The surface that the binder covers is a largely nonpolar patch, made up of one face of a helix, a neighboring strand and the loops beside them. It belongs to a CMP/dCMP-type deaminase domain-containing protein from Hyphomicrobiales, and the sequence shown may be a single domain of that protein. The binder is a nanobody (VHH). All structures here are computer models, and every effect on binding is a prediction drawn from them, not a measurement.

Target sequence: MTDMLLALDVAGQSPNKVRQVGACLRLSDGTVITACNTFPAGVQDLPERHEGDGRFVWMEHAERHAIFAAARQGHATAGARLATTFFPCIDCARAIVDAGITCVETPAPAFEDPVWGHSFLRSSVILAEGGVEVRQVSLPES

Starting nanobody sequence: EVQLVESGGGVVQPGGSLRLSCVASRINYIILVMAWYRQTPGNQRDWLATIVLDTLTFYADSVKGRFTVSRDNAKNTVYLQMNSLRPEDTALYYCRDEFHSYWGQGTLVTVSS

Structure prediction before any mutation:
């Protein structure tokens, strides 16, 4: 739960107007990296990039942002643990498996979600086949 | 084409237990993601639990700690073990193949108070 509290806190920094997601990546060497879904460094936060499908084009997901931050800092990610405030999508599930993350703490996937449910079905299978332990948590009321 | 068949429903006293089963009509049909739902008259179906392959499980808060979803790959059967049953658990229980959106016909569970 402590890592989930860090993920919830950093989610508040997200510029995404629809869904603010936070992640806390705990590396096996004890390093803690937090990230939210936001624009990659140098990619401009322009008003038109929040409209229509823009948030899906220009912003990176919290999970991958944290993983790539570890890569940029020269940290190994094998054996890491990840807390996320929203269930991983397909792309993030593949990244989690390929990064060697062994445990994900996250809310239960809402398979009926009209936007994300299809992705959650596939990402849940990816995580299961990849041998990733998934610990379901209930988030505090917002 | 594929039919899911629930079984194991019945009448039980409060505090009792039941185990529901869900099996596909085709013996070679692979169920990747299976979920259990329940419905009372006049209401929408409520999600209860999901099992992904035979490893990952997720539960609604209302049943967590009392219900357990599991799978027997040899029988290609998914189970819902229901413990500490309450009168409010009285409902028609359905299994659903989430990937293909197939529903079973339902099995009735009645918890008498």
């Amino acid at each position: 739960m402590t890592d989930m509290l860090l993920a919830l806190d950093v989610a508040g920094q997200s510029p995404n107007k629809v869904r603010q997601v936070g992640a806390c990546l705990r590396l096996s060497d004890g390093t803690v990296i937090t990230a939210c879904n936001t624009f990659p460094a140098g990619v401009q936060d322009l008003p038109e990039r929040h409209e229509g499908d823009g948030r899906f084009v220009w912003m990176e997901h919290a999970e991958r942002h944290a993983i790539f931050a570890a890569a940029r800092q020269g940290h190994a990610t094998a054996g890491a643990r990840l807390a996320t405030t929203f269930f991983p999508c397909i792309d993030c599930a593949r990244a989690i498996v390929d990064a060697g993350i062994t445990c994900v703490e996250t809310p239960a996937p809402a398979f009926e979600d009209p936007v994300w449910g299809h992705s959650f079905l596939r990402s849940s299978v990816i995580l299961a086949e990849g041998g990733v332990e998934v610990r379901q948590v209930s988030l505090p009321e917002s | 084409e594929v039919q899911l068949v629930e079984s194991g429903g019945g009448v039980v006293q409060p505090g009792g237990s039941l185990r529901l089963s869900c099996v596909a009509s085709r013996i070679n049909y692979i169920i990747l993601v299976m979920a259990w739902y329940r419905q009372t008259p006049g209401n929408q179906r409520d999600w209860l639990a999901t099992i992904v392959l035979d490893t990952l499980t997720f539960y609604a808060d209302s049943v967590k700690g009392r219900f357990t979803v599991s799978r027997d790959n040899a029988k290609n059967t998914v189970y819902l073990q229901m413990n500490s049953l309450r009168p409010e658990d009285t409902a028609l229980y359905y299994c659903r193949d989430e990937f293909h959106s197939y529903w079973g016909q339902g099995t009735l569970v009645t918890v008498s108070s």

Residues are numbered sequentially along each chain, not by an antibody convention. In the starting model, the nanobody's CDR2 lies across the target's helix, strand and loops, while Val33 of CDR1 and Glu98 and Phe99 of CDR3 meet the helix around target Leu121. Each candidate is made from the working design, the best one so far, and is compared with it. All edits are to the nanobody.

The first candidate carries H100Y, in CDR3, and is disfavored by the calculation. Neither the original histidine nor the larger tyrosine keeps a steady contact with the target, so the interface offers no direct explanation. An effect on the shape of the loop is possible but unproven. His100 is retained.

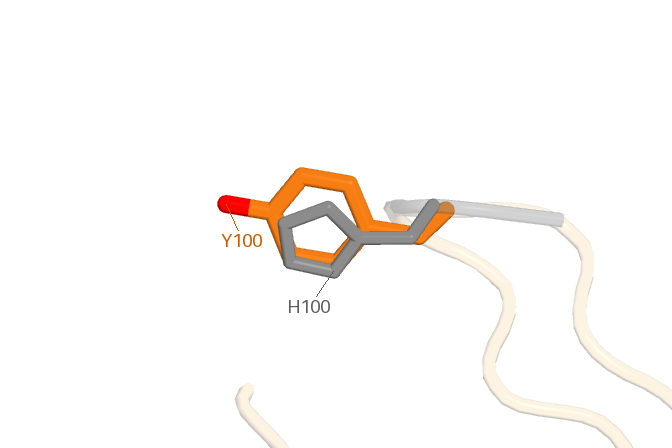
The H100Y edit, with no target residue near enough to draw; in the close-ups, the old side chain is gray, the new one orange and the target's residues blue. Only one of the repeated predictions is pictured each time, with dashes for its possible hydrogen bonds; the text counts only contacts that most of the models share.

F58W, in CDR2, is predicted to diminish binding sharply. Phe58 of the working design rests against target Phe87, Ala108, Pro109 and Val134, a nonpolar cluster where the loops meet the strand. With tryptophan, the model no longer places the nanobody on the target with confidence, so no new contacts can be described. A reasonable inference is that the site suits the dimensions of a phenyl ring and cannot easily take the wider indole. The edit is dropped.

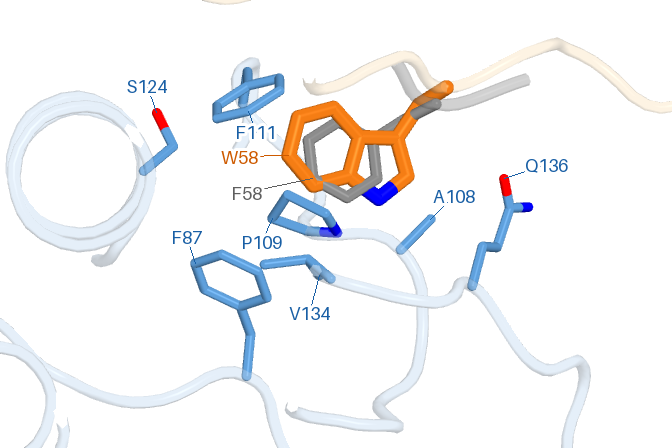
The F58W edit, shown with target residues including Phe87, Ala108, Pro109 and Val134.

With L53Y, also in CDR2, predicted binding is essentially unchanged. Leucine touches Ala128 on the target helix, whereas tyrosine lies against the adjacent Glu129 and forms a hydrogen bond with it. A polar contact thus replaces a nonpolar one. The exchange may be even because a glutamate side chain can already bond to water, which limits the gain from a new partner. The working design keeps Leu53.

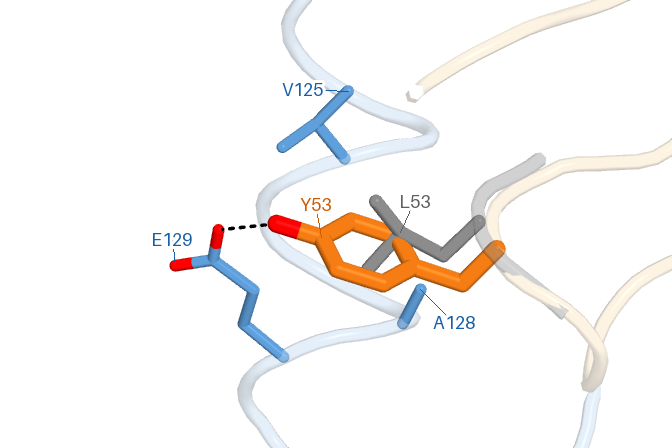
The L53Y edit beside target Val125, Ala128 and Glu129.

The CDR2 edit L56V is neither favored nor disfavored by the calculation. Leu56 bridges the target's helix and strand by touching Leu127, Ala128 and Val134. The shorter valine keeps Ala128 and Val134 but no longer reaches Leu127. Elsewhere, nanobody Leu53 gains a contact with target Glu129, and nanobody Phe58 gains one with target Phe111. These additions may offset the loss, and a smaller aliphatic residue appears tolerable here. The edit is not carried forward.

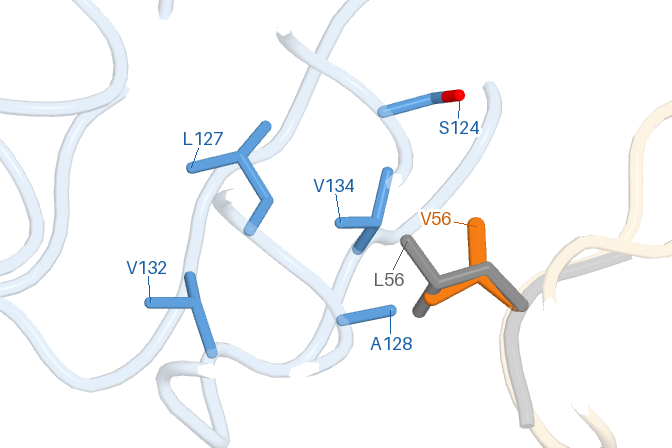
The L56V edit among target Ser124, Leu127, Ala128, Val132 and Val134.

The next candidate, I30P in CDR1, is predicted to boost binding. Neither isoleucine nor proline makes a lasting contact with the target at this position, so the contacts do not account for the gain. Proline restricts backbone rotation and could help hold CDR1 in a suitable shape, although this is conjecture. The candidate becomes the working design, and Pro30 is carried forward.

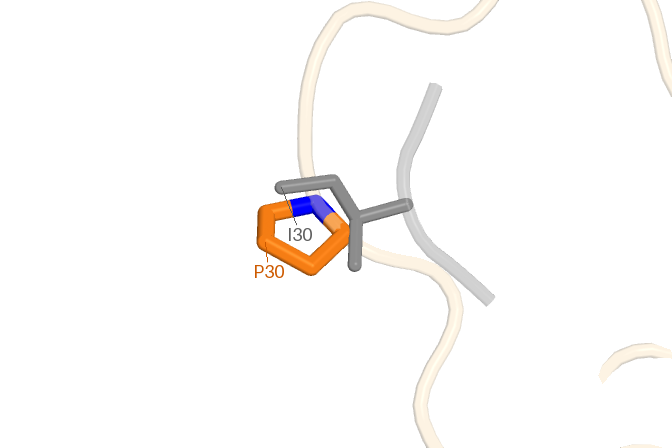
The I30P edit, with no target residue close enough to be shown.

The calculation disfavors L56F, in CDR2. Phenylalanine preserves the leucine's contacts with target Leu127, Ala128 and Val134 and also reaches Ser124. However, a hydrogen bond in the working design, from nanobody framework residue Lys64 to the backbone of target Gln136, is lost. The rigid ring may need more room than the site offers and shift the nanobody enough to disturb its hold on the strand. Touching more of the target does not necessarily mean fitting it better. Leu56 stays.

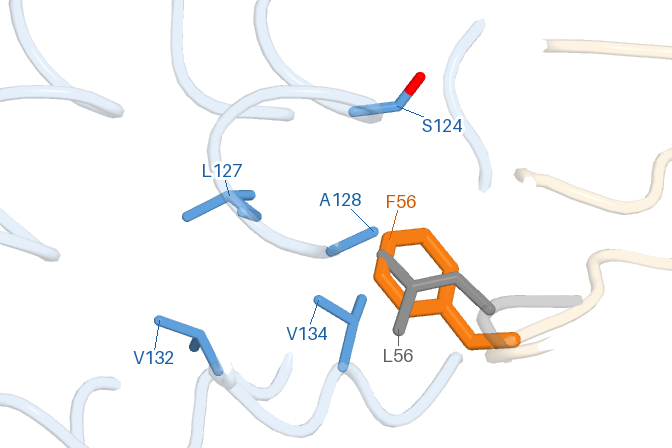
The L56F edit, drawn with target Ser124, Leu127, Ala128, Val132 and Val134.

One candidate combines V52P and L56Y, both in CDR2, and is strongly disfavored by the calculation. Val52 lies against Ser124 and Val125 of the target helix, while proline keeps only Ser124. Tyrosine at position 56 touches target Ser124, Ala128 and Val134 and donates a hydrogen bond to the Ser124 backbone, but it gives up Leu127. The bond from nanobody Lys64 to the backbone of target Gln136 disappears again.

That loss echoes the phenylalanine result and is consistent with an aromatic ring fitting poorly at position 56. Proline could also distort CDR2. Because the edits come together, the penalty cannot be assigned to either one, and both are discarded.

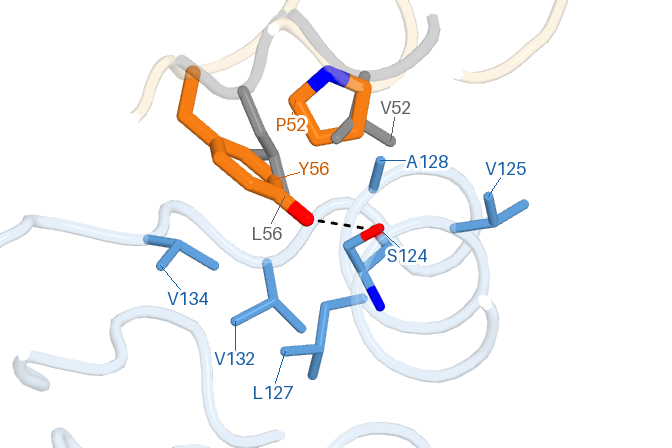
The V52P and L56Y edits, with target residues including Ser124, Val125, Leu127, Ala128 and Val134.

F99M, in CDR3, leaves the prediction about where it was. Phe99 covers Leu121, Arg122 and Val125 on the target helix, and methionine maintains the contacts with Leu121 and Arg122 while losing Val125. A flexible nonpolar chain seems able to do much of the ring's work, which suggests that aromatic character is not essential here. With no advantage from the edit, Phe99 remains.

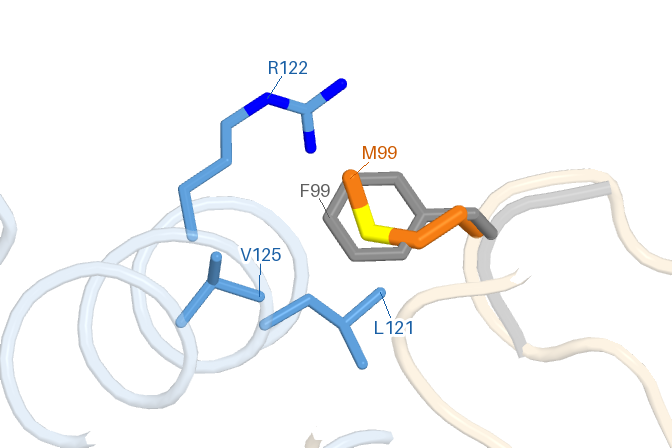
The F99M edit next to target Leu121, Arg122 and Val125.

For F58V, in CDR2, the calculation predicts greatly diminished binding. In this comparison, Phe58 contacts target Phe87, Ala108, Pro109, Phe111, Val134 and Gln136. Valine reaches only Pro109 and Phe111, and the surrounding interface rearranges. Nanobody Leu56 leaves target Leu127 and Ala128 for Gln136, the backbone hydrogen bond to Gln136 passes from nanobody Tyr59 to Thr57, and nanobody Trp47 meets target Glu112.

Valine is nonpolar but probably too short to fill the site, leaving CDR2 to settle in a poorer position. Taken with the tryptophan result, this points to a requirement for size and shape as well as hydrophobicity. Phe58 is kept.

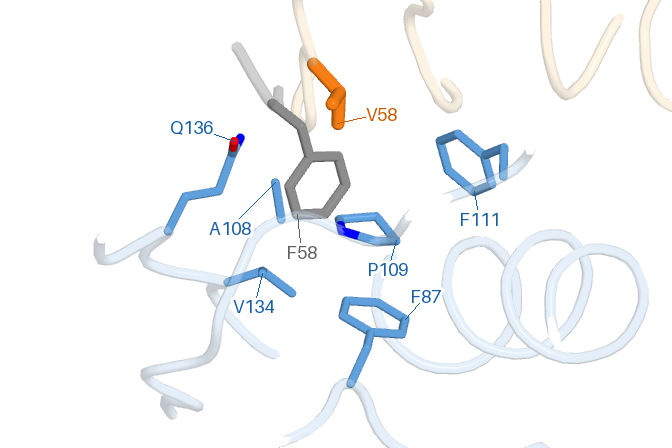
The F58V edit, shown with target Phe87, Ala108, Pro109, Phe111, Val134 and Gln136.

The CDR1 edit L32M has no appreciable effect on predicted binding. Leucine and methionine both touch Val125 on the target helix. They are similar in size and both nonpolar, so they probably cover the valine about equally well. The working design is unchanged.

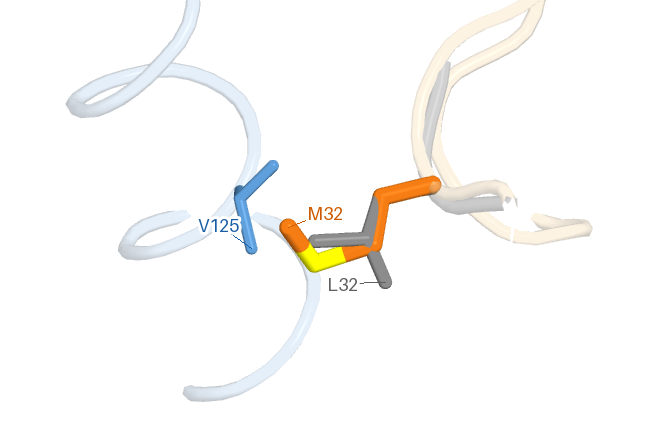
The L32M edit beside target Val125.

T50W, in CDR2, comes out roughly level with the working design in the calculation. Threonine contacts only target Phe111, whereas tryptophan spreads across Pro109, Phe111, Phe120, Leu121 and Ser124. Nanobody Trp47 also gains a contact with target Phe111, and nanobody Lys64 one with target Gln136, but nanobody Phe58 loses target Ala108. There is evidently room in the model for a large ring, yet its broader coverage brings no net benefit, perhaps because it slightly unseats Phe58. Thr50 is retained.

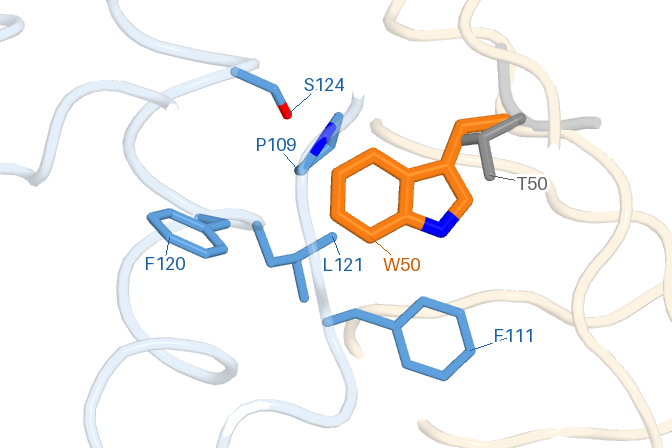
The T50W edit among target Pro109, Phe111, Phe120, Leu121 and Ser124.

The pair Y29H in CDR1 and L56I in CDR2 is favored by the calculation. Position 29 has no stable contact with the target as either tyrosine or histidine. Ile56 touches target Leu127, Ala128 and Val134, just as leucine does. Isoleucine keeps the same volume while branching closer to the backbone, which could refine the fit between helix and strand without the bulk of a ring. The unchanged contacts do not explain the gain, however, and neither edit is tested alone. Both enter the working design.

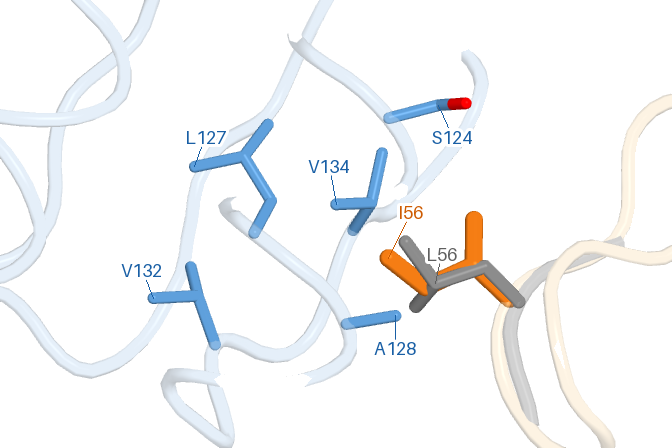
The L56I edit of this pair, with target Ser124, Leu127, Ala128, Val132 and Val134.

Predicted binding is much diminished by F58S, in CDR2. The phenylalanine sits against target Phe87, Ala108, Pro109, Phe111 and Val134, and with serine in its place the model finds no reliable arrangement of the complex. A small polar side chain would be expected to leave this nonpolar cluster uncovered. Larger, smaller and polar replacements all fare much worse, which supports the view that the phenyl ring anchors the interface. It stays in the working design.

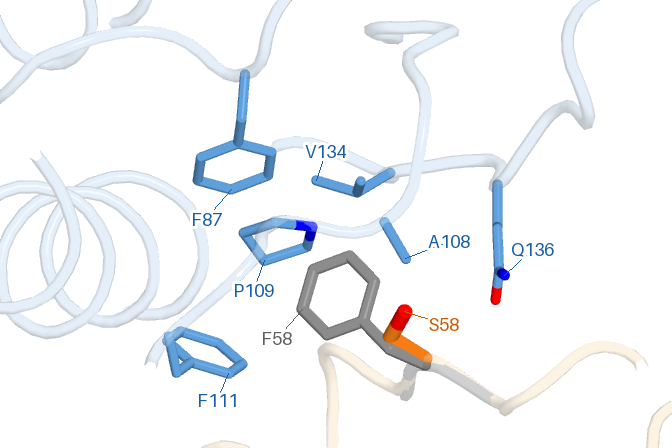
The F58S variant laid onto the earlier design's pose, with target residues including Phe87, Ala108, Pro109, Phe111 and Val134.

E98D, in CDR3, makes little difference to the calculation. Glu98 lies against target Leu121, which the shorter aspartate only grazes. Both residues are negatively charged, and neither is a natural partner for leucine. The indifference to shortening suggests that the glutamate's contact contributes little, and the edit is not adopted.

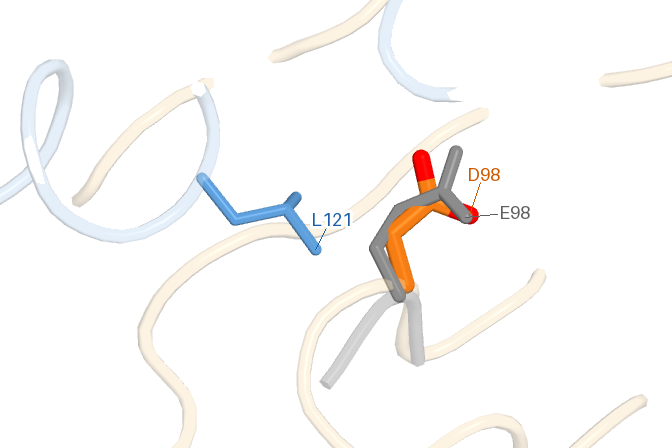
The E98D edit next to target Leu121.

At the same CDR3 position, E98M is predicted to boost binding. Methionine keeps the glutamate's contact with target Leu121 and extends to Phe111, while nanobody Lys64 gains a contact with target Gln136. The likely advantage is that an uncharged, flexible chain can lie between nonpolar residues without the cost of drawing a carboxylate out of water. This reading also fits the neutral result for aspartate, which keeps the charge. Met98 joins the working design.

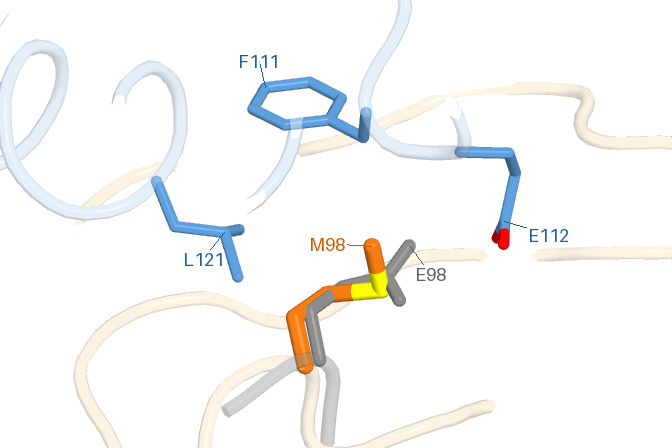
The E98M edit, drawn with target Phe111, Glu112 and Leu121.

The best design overall carries Y29H, I30P, L56I and E98M. It is strongly favored over the starting nanobody by the calculation, and its interface is modelled with confidence.

Final nanobody sequence: EVQLVESGGGVVQPGGSLRLSCVASRINHPILVMAWYRQTPGNQRDWLATIVLDTITFYADSVKGRFTVSRDNAKNTVYLQMNSLRPEDTALYYCRDMFHSYWGQGTLVTVSS

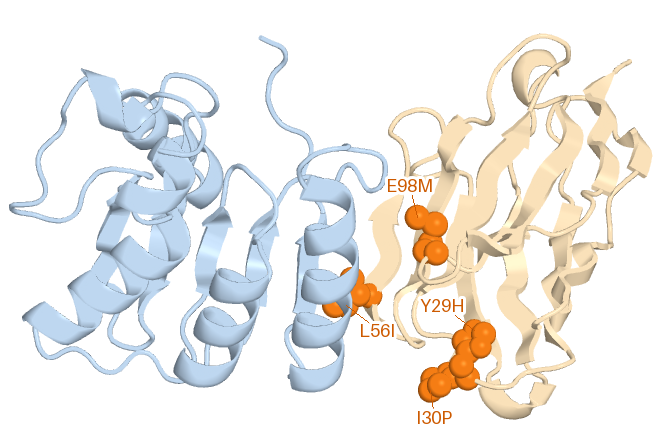
The whole final complex, with the target in pale blue, the nanobody in pale orange and the side chains that differ from the start as orange spheres.

Against this target, the predictions favor well-fitted nonpolar side chains, above all phenylalanine at nanobody position 58, facing target Phe87, Ala108, Pro109, Phe111 and Val134. Position 56 suits a medium-sized aliphatic residue spanning target Leu127, Ala128 and Val134, and position 98 does better with methionine than with an acid beside target Phe111 and Leu121. Nanobody Leu32, Val33, Val52, Leu53 and Phe99 cover the helix, with some latitude at positions 32, 53 and 99, as there is at position 50. Away from the contacts, the calculation prefers Pro30 and His100 to the alternatives tried, and supports His29 only in company with Ile56.

Polar contacts complete the modelled interface. Nanobody Tyr59 and Lys64 form hydrogen bonds with target Gln136, Asp61 with target Ser138, and Tyr37 with target Glu112, which also makes a salt bridge with nanobody Arg96. None of these nanobody residues is edited, so their individual worth is untested. The predictions argue against replacing Phe58, against an aromatic ring at position 56, and against assuming that extra bulk or a new hydrogen bond is an improvement in itself.